Editing a minibinder against a thioesterase domain

The target is a thioesterase domain-containing protein from Candidatus Giovannonibacteria.

Target sequence: MKLTEKNIQKLKKEFFEWPATKSHNLTLNELHRGKAEAYLLLTNIVLTPHPIPMVNGLMIATMSSMVGVYAVKTLISDEYPVLITSHPIKLFEPTVLDEKSLIIKTWVTNNRKARSDVISVAAQIISYNGRLKAKCIFYYKIVPKETMEHRLLSLTKQ

Starting binder sequence: SLEDLFAQYPKSIQKRIVDAAKKFLAEFMAVQLKKAAARGEKPDANGRVKYDSREFLKTLFAKADKKGFSNDEQILVVKFAIQIKNNQ

Folding the sequences together gives this model.
Amino acid sequence: MKLTEKNIQKLKKEFFEWPATKSHNLTLNELHRGKAEAYLLLTNIVLTPHPIPMVNGLMIATMSSMVGVYAVKTLISDEYPVLITSHPIKLFEPTVLDEKSLIIKTWVTNNRKARSDVISVAAQIISYNGRLKAKCIFYYKIVPKETMEHRLLSLTKQ
Amino acid sequence: SLEDLFAQYPKSIQKRIVDAAKKFLAEFMAVQLKKAAARGEKPDANGRVKYDSREFLKTLFAKADKKGFSNDEQILVVKFAIQIKNNQ
């Protein structure tokens, strides 16, 4: 399936309008077939409660999984990717606020080869000065749109 | 959020931040267009060429730092530059 410029702009708009990405200053930069890249602008909202302002490693993992959703979305159309599991995040060195920004690169590593409804995505997180900060692998279940909408209605009736 | 941080600045400072974002983005893209032309690469339908993400961030933060923006202001300059780029 060819990824069109129109589809790219639609996905970028979805990402930009997502409240979680706005609150965490995560901005999508590039989309390609099976790939998504974003910038994470570092503010005090991502910091640990320690005296030295270091970025929370689990926040890096969370932000990376949000970017990975869009790597998957370049390969699907009427389906929702749902994160179901991941490898533990590998943290190579701390990130401090003075580094200002991280680059989150994600790419599909296994497009439904192991299971017809699961896509795997690798993530690499670097500083703009080229320092490797983290790596992770995420697994997304691909759920049909109608199935997802039915589940959400069921959950909200309570 | 960066939106709340931006709103805390006086309007004159807000204008300086946005104007700097526009200027620095335009300068960066002009350099990238020249580099792409030297490689024989043509811009896409939106007039954009490929560029290195590290070079983009490094260049814009350096430009903002040279102009005396604080760290928070530099982050806002880059935020708006990315937003402008994505809307083009």

All structures and effects on binding described here come from computer modelling, and none is measured.

1. Does Lys79Phe weaken or strengthen binding to the target? Prediction: it strengthens binding. Position 79, in the binder's helix 4, rests against target Leu41 before and after the edit. A phenyl ring probably suits that nonpolar neighbour better than a charged lysine does. Binder Glu3 also gains a salt bridge to target Lys22. This variant becomes the parent sequence.

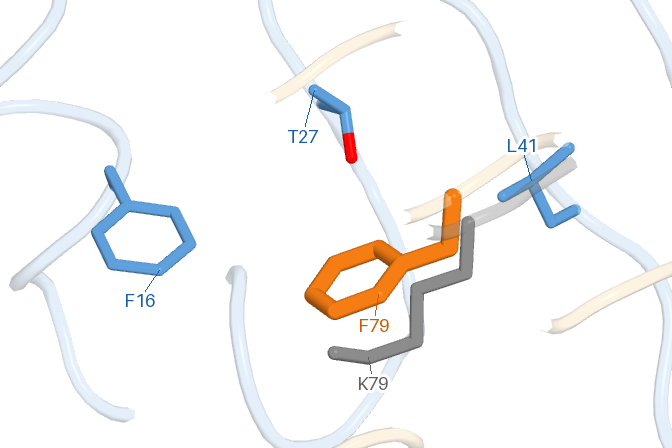
Lys79Phe near target Phe16, Thr27 and Leu41, with the old side chain gray, the new one orange and target residues blue. These views use one predicted model apiece and draw its polar contacts as dashes; some don't hold up in repeat predictions, and the text doesn't count them.

2. Is binding preserved in the Ile75Trp variant? Prediction: no, it is reduced. In helix 4, isoleucine lies against target Leu41 and Lys100. Tryptophan meets Leu42 and Thr43 instead and hydrogen-bonds to the Lys100 backbone. Its large ring may fit poorly where isoleucine covers Leu41, and the parent sequence stays.

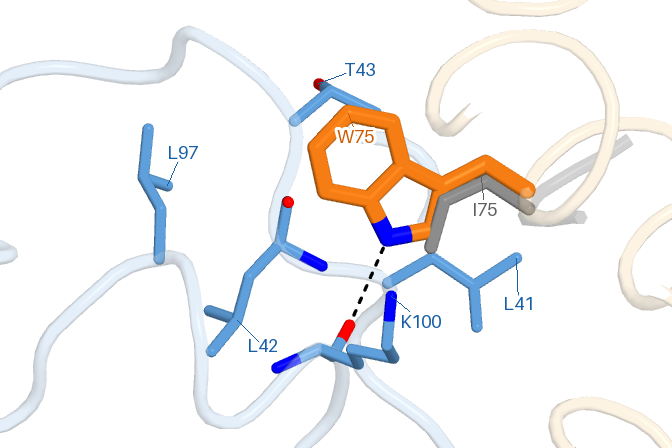
Ile75Trp with target Leu41, Leu42, Thr43, Leu97 and Lys100.

3. Does Ile82Glu+Lys85Asp show enhanced affinity over the parent sequence? Prediction: no, diminished. Both positions are in helix 4. Glu82 hydrogen-bonds to target Thr27 but gives up isoleucine's packing against Tyr39. Asp85 removes a positive charge near target Lys12, yet loses lysine's hydrogen bond to Asn29 and finds no lasting partner. Either edit could be responsible, and neither is kept.

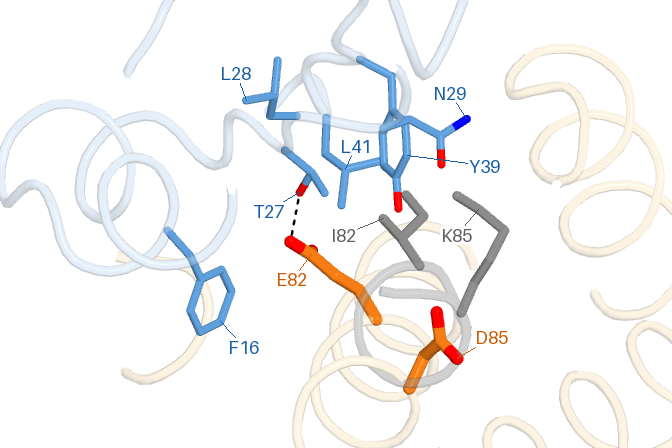
Ile82Glu+Lys85Asp with target Thr27, Asn29, Tyr39 and nearby residues.

4. Should Phe61Gln go into the affinity-maturation round? Prediction: no, it seems to undermine binding. From helix 3, phenylalanine packs against target Lys100, Ser101 and Tyr128. Glutamine stays beside Lys100 and hydrogen-bonds to Ser101, but leaves Tyr128. The new bond apparently cannot replace a broad nonpolar ring, so Phe61 remains.

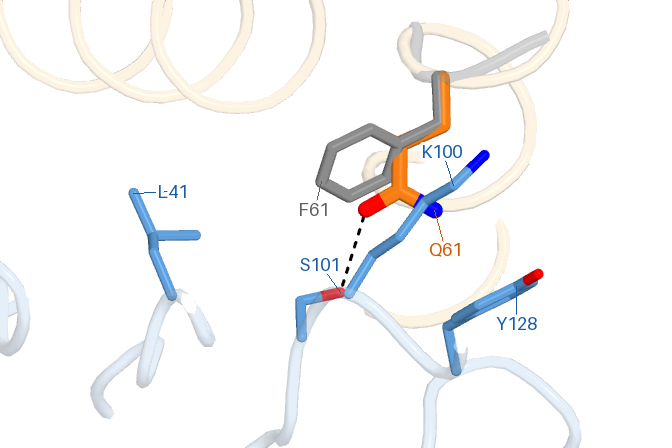
Phe61Gln with target Leu41, Lys100, Ser101 and Tyr128.

5. Consider Val78Gln. Does it raise, lower or preserve binding? Prediction: it lowers binding sharply, and is discarded. This helix 4 valine only grazes target Leu41, and glutamine makes no persistent contact with the target. Such a small change in direct contact does not explain so large a drop. Valine may instead support the binder's own packing, which a longer polar side chain could upset.

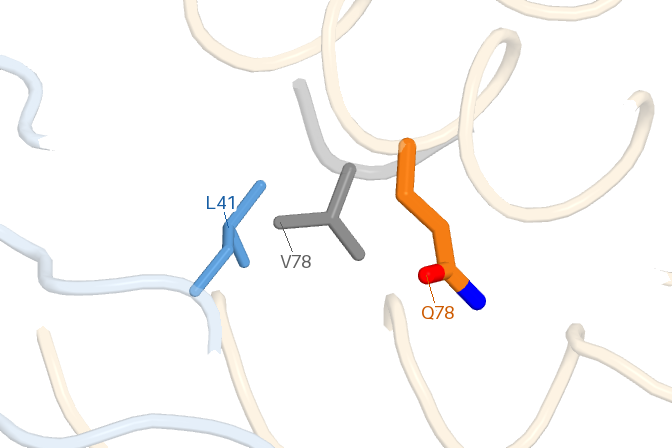
Val78Gln beside target Leu41.

6. If we introduce Leu2Tyr+Phe56Leu, should we expect the binder to improve? Prediction: no, expect a decline. In helix 1, Tyr2 retains leucine's packing against target Asn25 and Leu41 and hydrogen-bonds to their backbones. In helix 3, Leu56 still meets target Tyr39, though without an aromatic ring. Elsewhere, binder Phe79 loses touch with target Leu41, which may contribute. The effects of the two edits cannot be separated, and both are dropped.

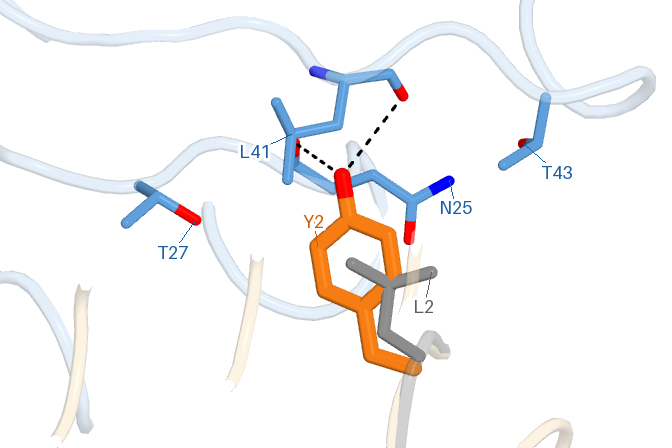
Leu2Tyr with target Asn25, Thr27, Leu41 and Thr43.

7. Does Ile82Ala weaken or strengthen binding? Prediction: neither; it holds about steady. Alanine still reaches target Tyr39 from helix 4 but lacks isoleucine's contact with Thr27. This suggests that much of isoleucine's bulk is dispensable here. With no clear gain, the parent sequence is unchanged.

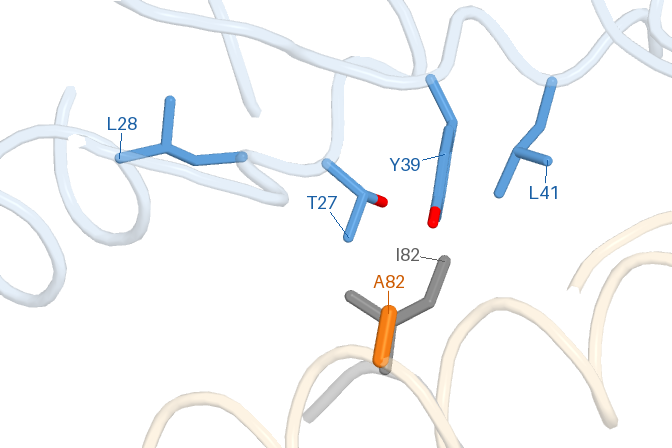
Ile82Ala with target Thr27, Leu28, Tyr39 and Leu41.

8. Is binding preserved in the Leu57Tyr variant? Prediction: no, it is greatly reduced. This helix 3 leucine nestles among target Tyr39, Ile103 and Tyr128. With tyrosine, the model cannot place the binder reliably, so there are no new contacts to interpret. A larger ring with a hydroxyl plausibly mismatches a site that leucine fits closely, and Leu57 stays.

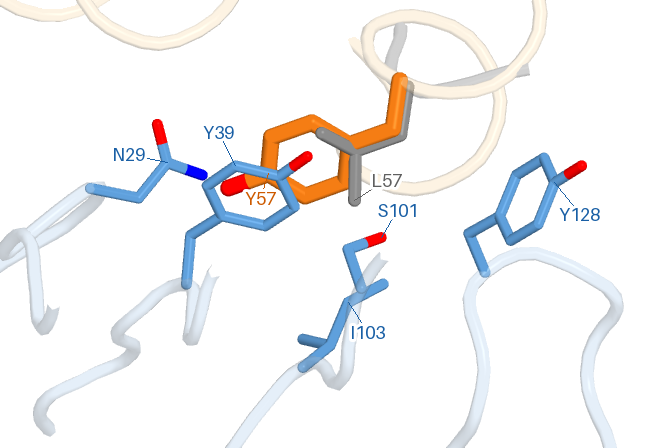
Leu57Tyr with target Tyr39, Ile103, Tyr128 and nearby residues.

9. Does Gln83Leu show enhanced affinity over the parent sequence? Prediction: no, diminished. Both side chains lie against target Phe16 from helix 4. Leucine might seem the natural partner for an aromatic ring, but it reaches no additional target residue. The contacts offer no clear reason for the decline, and glutamine is retained.

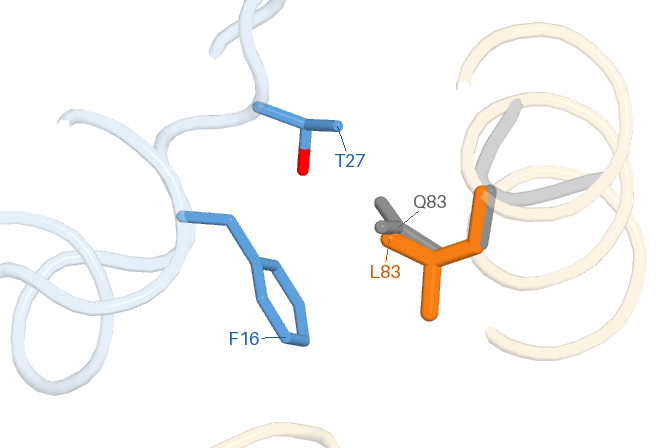
Gln83Leu with target Phe16 and Thr27.

10. Should Phe61His go into the affinity-maturation round? Prediction: no, it appears to weaken binding. Histidine preserves this helix 3 position's packing against target Lys100 and Tyr128 and hydrogen-bonds to Ser101. Binder Gln74, meanwhile, loses its hydrogen bond to target Lys100. Since glutamine at 61 also falls short, the site seems to prefer a nonpolar ring to a polar partner for Ser101. Phe61 stays.

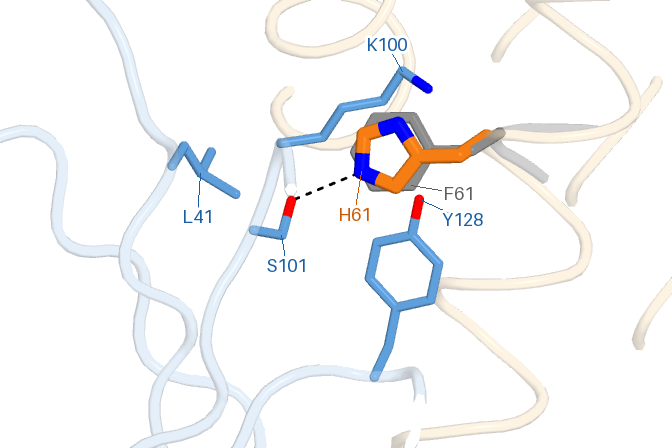
Phe61His with target Leu41, Lys100, Ser101 and Tyr128.

11. Consider Gln74Phe. Does it raise, lower or preserve binding? Prediction: it lowers binding. Glutamine in helix 4 hydrogen-bonds to target Lys100, whereas phenylalanine can only lean against it. Here a polar partner seems more useful than added nonpolar surface, so the edit is set aside.

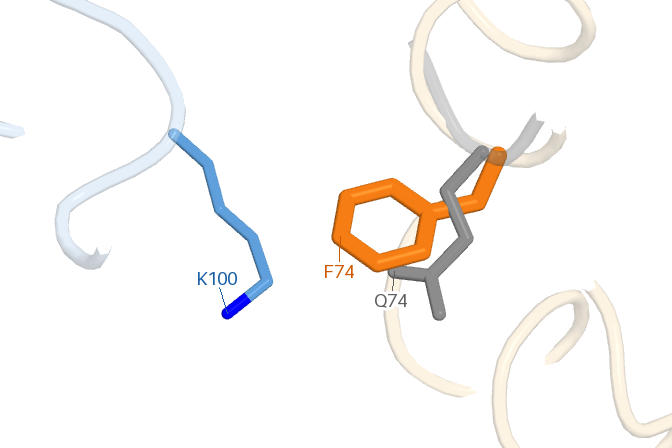
Gln74Phe beside target Lys100.

12. If we introduce Ile82Leu+Asn86Met, should we expect improvement? Prediction: no, expect weaker binding. In helix 4, Leu82 maintains isoleucine's contacts with target Thr27 and Tyr39. Further along, Asn86 hydrogen-bonds to target Lys12 and the Leu28 backbone, and methionine exchanges these bonds for packing against Phe16. That exchange is a plausible cause, but neither edit is tested alone. The parent sequence stands.

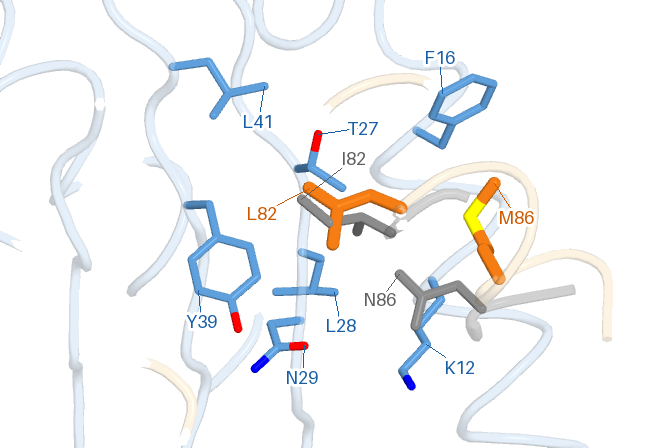
Ile82Leu+Asn86Met with target Lys12, Phe16, Thr27, Leu28, Tyr39 and nearby residues.

13. Does Arg54Asp weaken or strengthen binding? Prediction: it weakens binding. Arginine extends from helix 3 across target Ile103, Ile126, Tyr128 and Gly130, and hydrogen-bonds to the backbones of Tyr128 and Asn129. Aspartate merely brushes Ile103 and Tyr128. It probably lacks both the reach and the hydrogen-bond donors this surface calls for, so Arg54 remains.

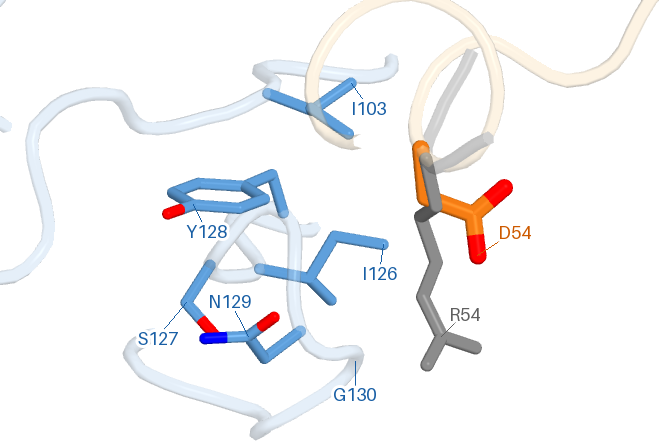
Arg54Asp with target Ile103 and the stretch from Ile126 to Gly130.

14. Is binding preserved in the Leu57Val variant? Prediction: no, it falls steeply, and the variant is rejected. Again the model finds no trustworthy arrangement for the complex. Valine is nonpolar, but it is shorter, branches closer to the backbone and favors helices less, so it may not fill leucine's place among target Tyr39, Ile103 and Tyr128. With both larger and smaller replacements faring badly, shape appears decisive at this helix 3 position.

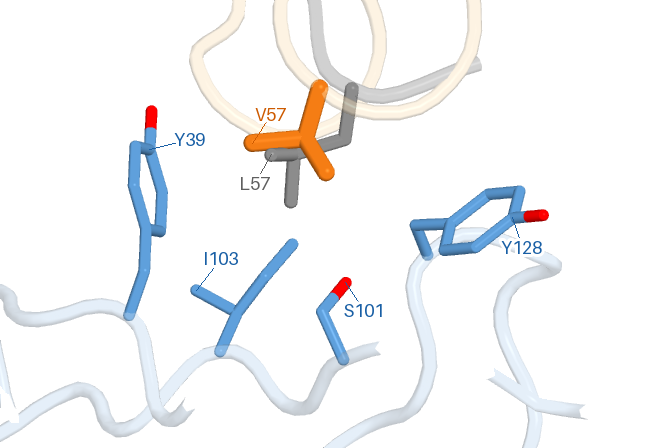
Leu57Val laid onto the parent sequence's pose, with target Tyr39, Ser101, Ile103 and Tyr128.

15. Does Ile82Val show enhanced affinity over the parent sequence? Prediction: yes, enhanced. Valine keeps the contact with target Tyr39 and, in this model, lets go of Thr27. One turn along helix 4, binder Lys85 gains a salt bridge to target Glu30. Given alanine's neutral result, valine may strike a balance, leaving the helix room to settle while offering more nonpolar surface than a methyl group. This variant becomes the parent sequence.

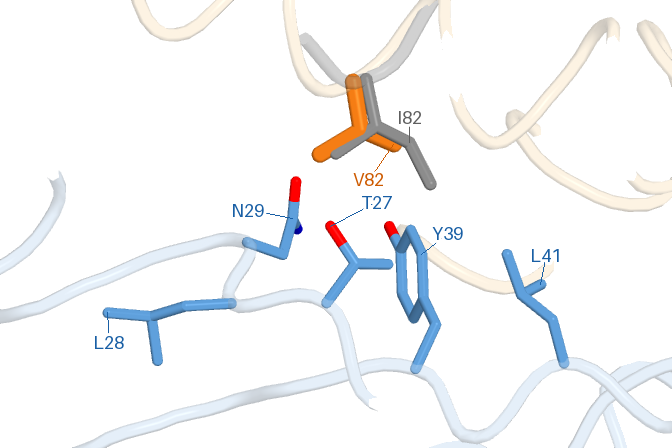
Ile82Val with target Thr27, Asn29, Tyr39 and nearby residues.

16. Should Asp72Glu go into the affinity-maturation round? Prediction: it is optional, as binding seems unaffected. Aspartate in helix 4 has only marginal contact with target Thr43, and glutamate has no consistent partner. Lengthening a peripheral side chain while keeping its charge apparently matters little. The edit is not carried forward.

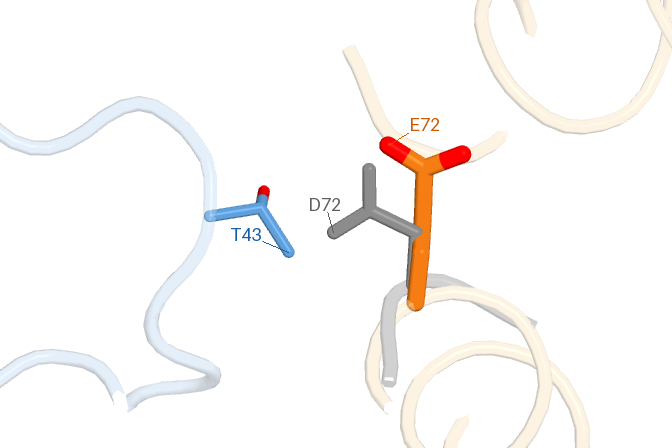
Asp72Glu beside target Thr43.

17. Consider Lys85His. Does it raise, lower or preserve binding? Prediction: it lowers binding. This helix 4 lysine hydrogen-bonds to the side chain and backbone of target Asn29 and forms a salt bridge with Glu30. Histidine, shorter and mostly uncharged, holds none of these. They seem to outweigh any repulsion from nearby target Lys12, and Lys85 stays.

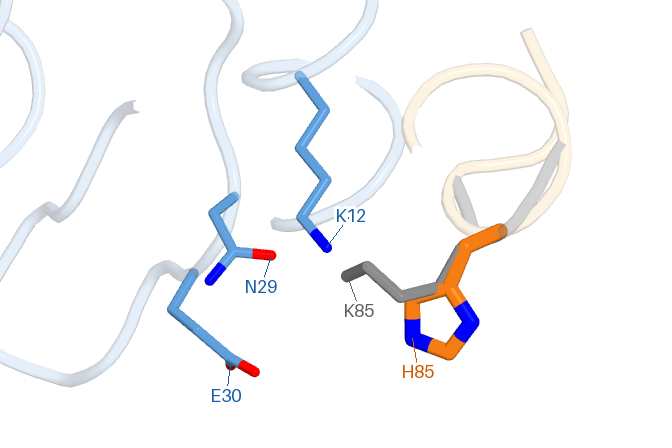
Lys85His with target Lys12, Asn29 and Glu30.

18. If we introduce Ser70Thr+Asn71Gln, should we expect the binder to improve? Prediction: yes, improvement is expected. Loop position 70 has no stable target contact with either side chain. In helix 4, Asn71 only skims target Asp98 and Lys100, while the longer glutamine hydrogen-bonds to the Leu97 backbone and packs against Lys100. Binder Asp72 also gains a hydrogen bond to target Thr43. Glutamine's reach may help, although the gain can be assigned only to the pair. Both edits are carried forward.

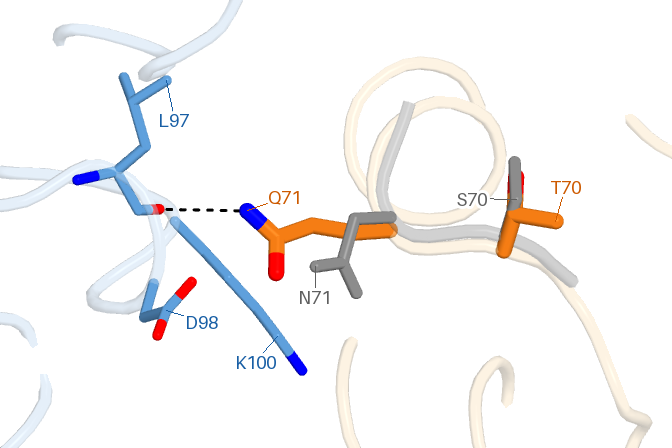
Ser70Thr+Asn71Gln with target Leu97, Asp98 and Lys100.

The best design overall is Ser70Thr+Asn71Gln+Lys79Phe+Ile82Val. It is predicted to bind far better than the starting binder, with a confidently modelled interface.

Final binder sequence: SLEDLFAQYPKSIQKRIVDAAKKFLAEFMAVQLKKAAARGEKPDANGRVKYDSREFLKTLFAKADKKGFTQDEQILVVFFAVQIKNNQ

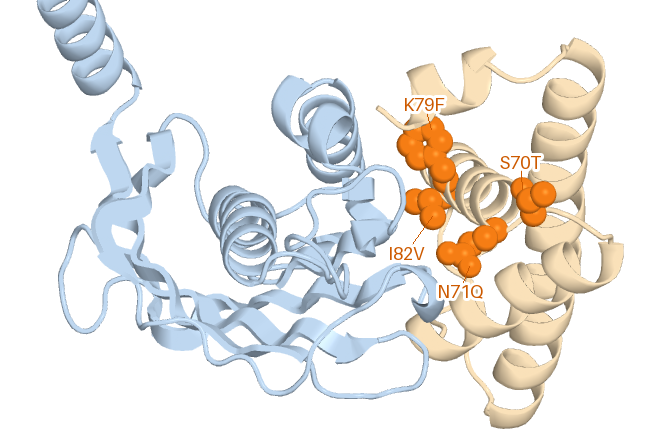
The final complex, with the target pale blue, the binder pale orange and side chains that differ from the start shown as orange spheres.

What, then, does this target want from a binder? The predictions favor closely fitted nonpolar side chains on helix 3: leucine at 57 among target Tyr39, Ile103 and Tyr128, and phenylalanine at 61 against Lys100, Ser101 and Tyr128. On helix 4, they favor isoleucine at 75 and phenylalanine at 79 over target Leu41, valine at 78 despite its scant contact, and a compact valine at 82 against Tyr39.

Around that packing, they favor polar side chains able to reach their partners. Binder Arg54 bonds to the target backbone at Tyr128 and Asn129, Gln74 to target Lys100, and Lys85 to target Asn29 and Glu30. Gln71, reaching the target's Leu97 backbone, and Asn86, bonding to its Lys12 and Leu28, are supported only by paired edits.

The predictions argue against resizing Leu57, putting tryptophan at 75, making 61 or 78 polar, shortening Arg54 or Lys85, and making Gln74 or Gln83 nonpolar. On this surface, a new hydrogen bond is not expected to make up for losing a well-fitted nonpolar side chain.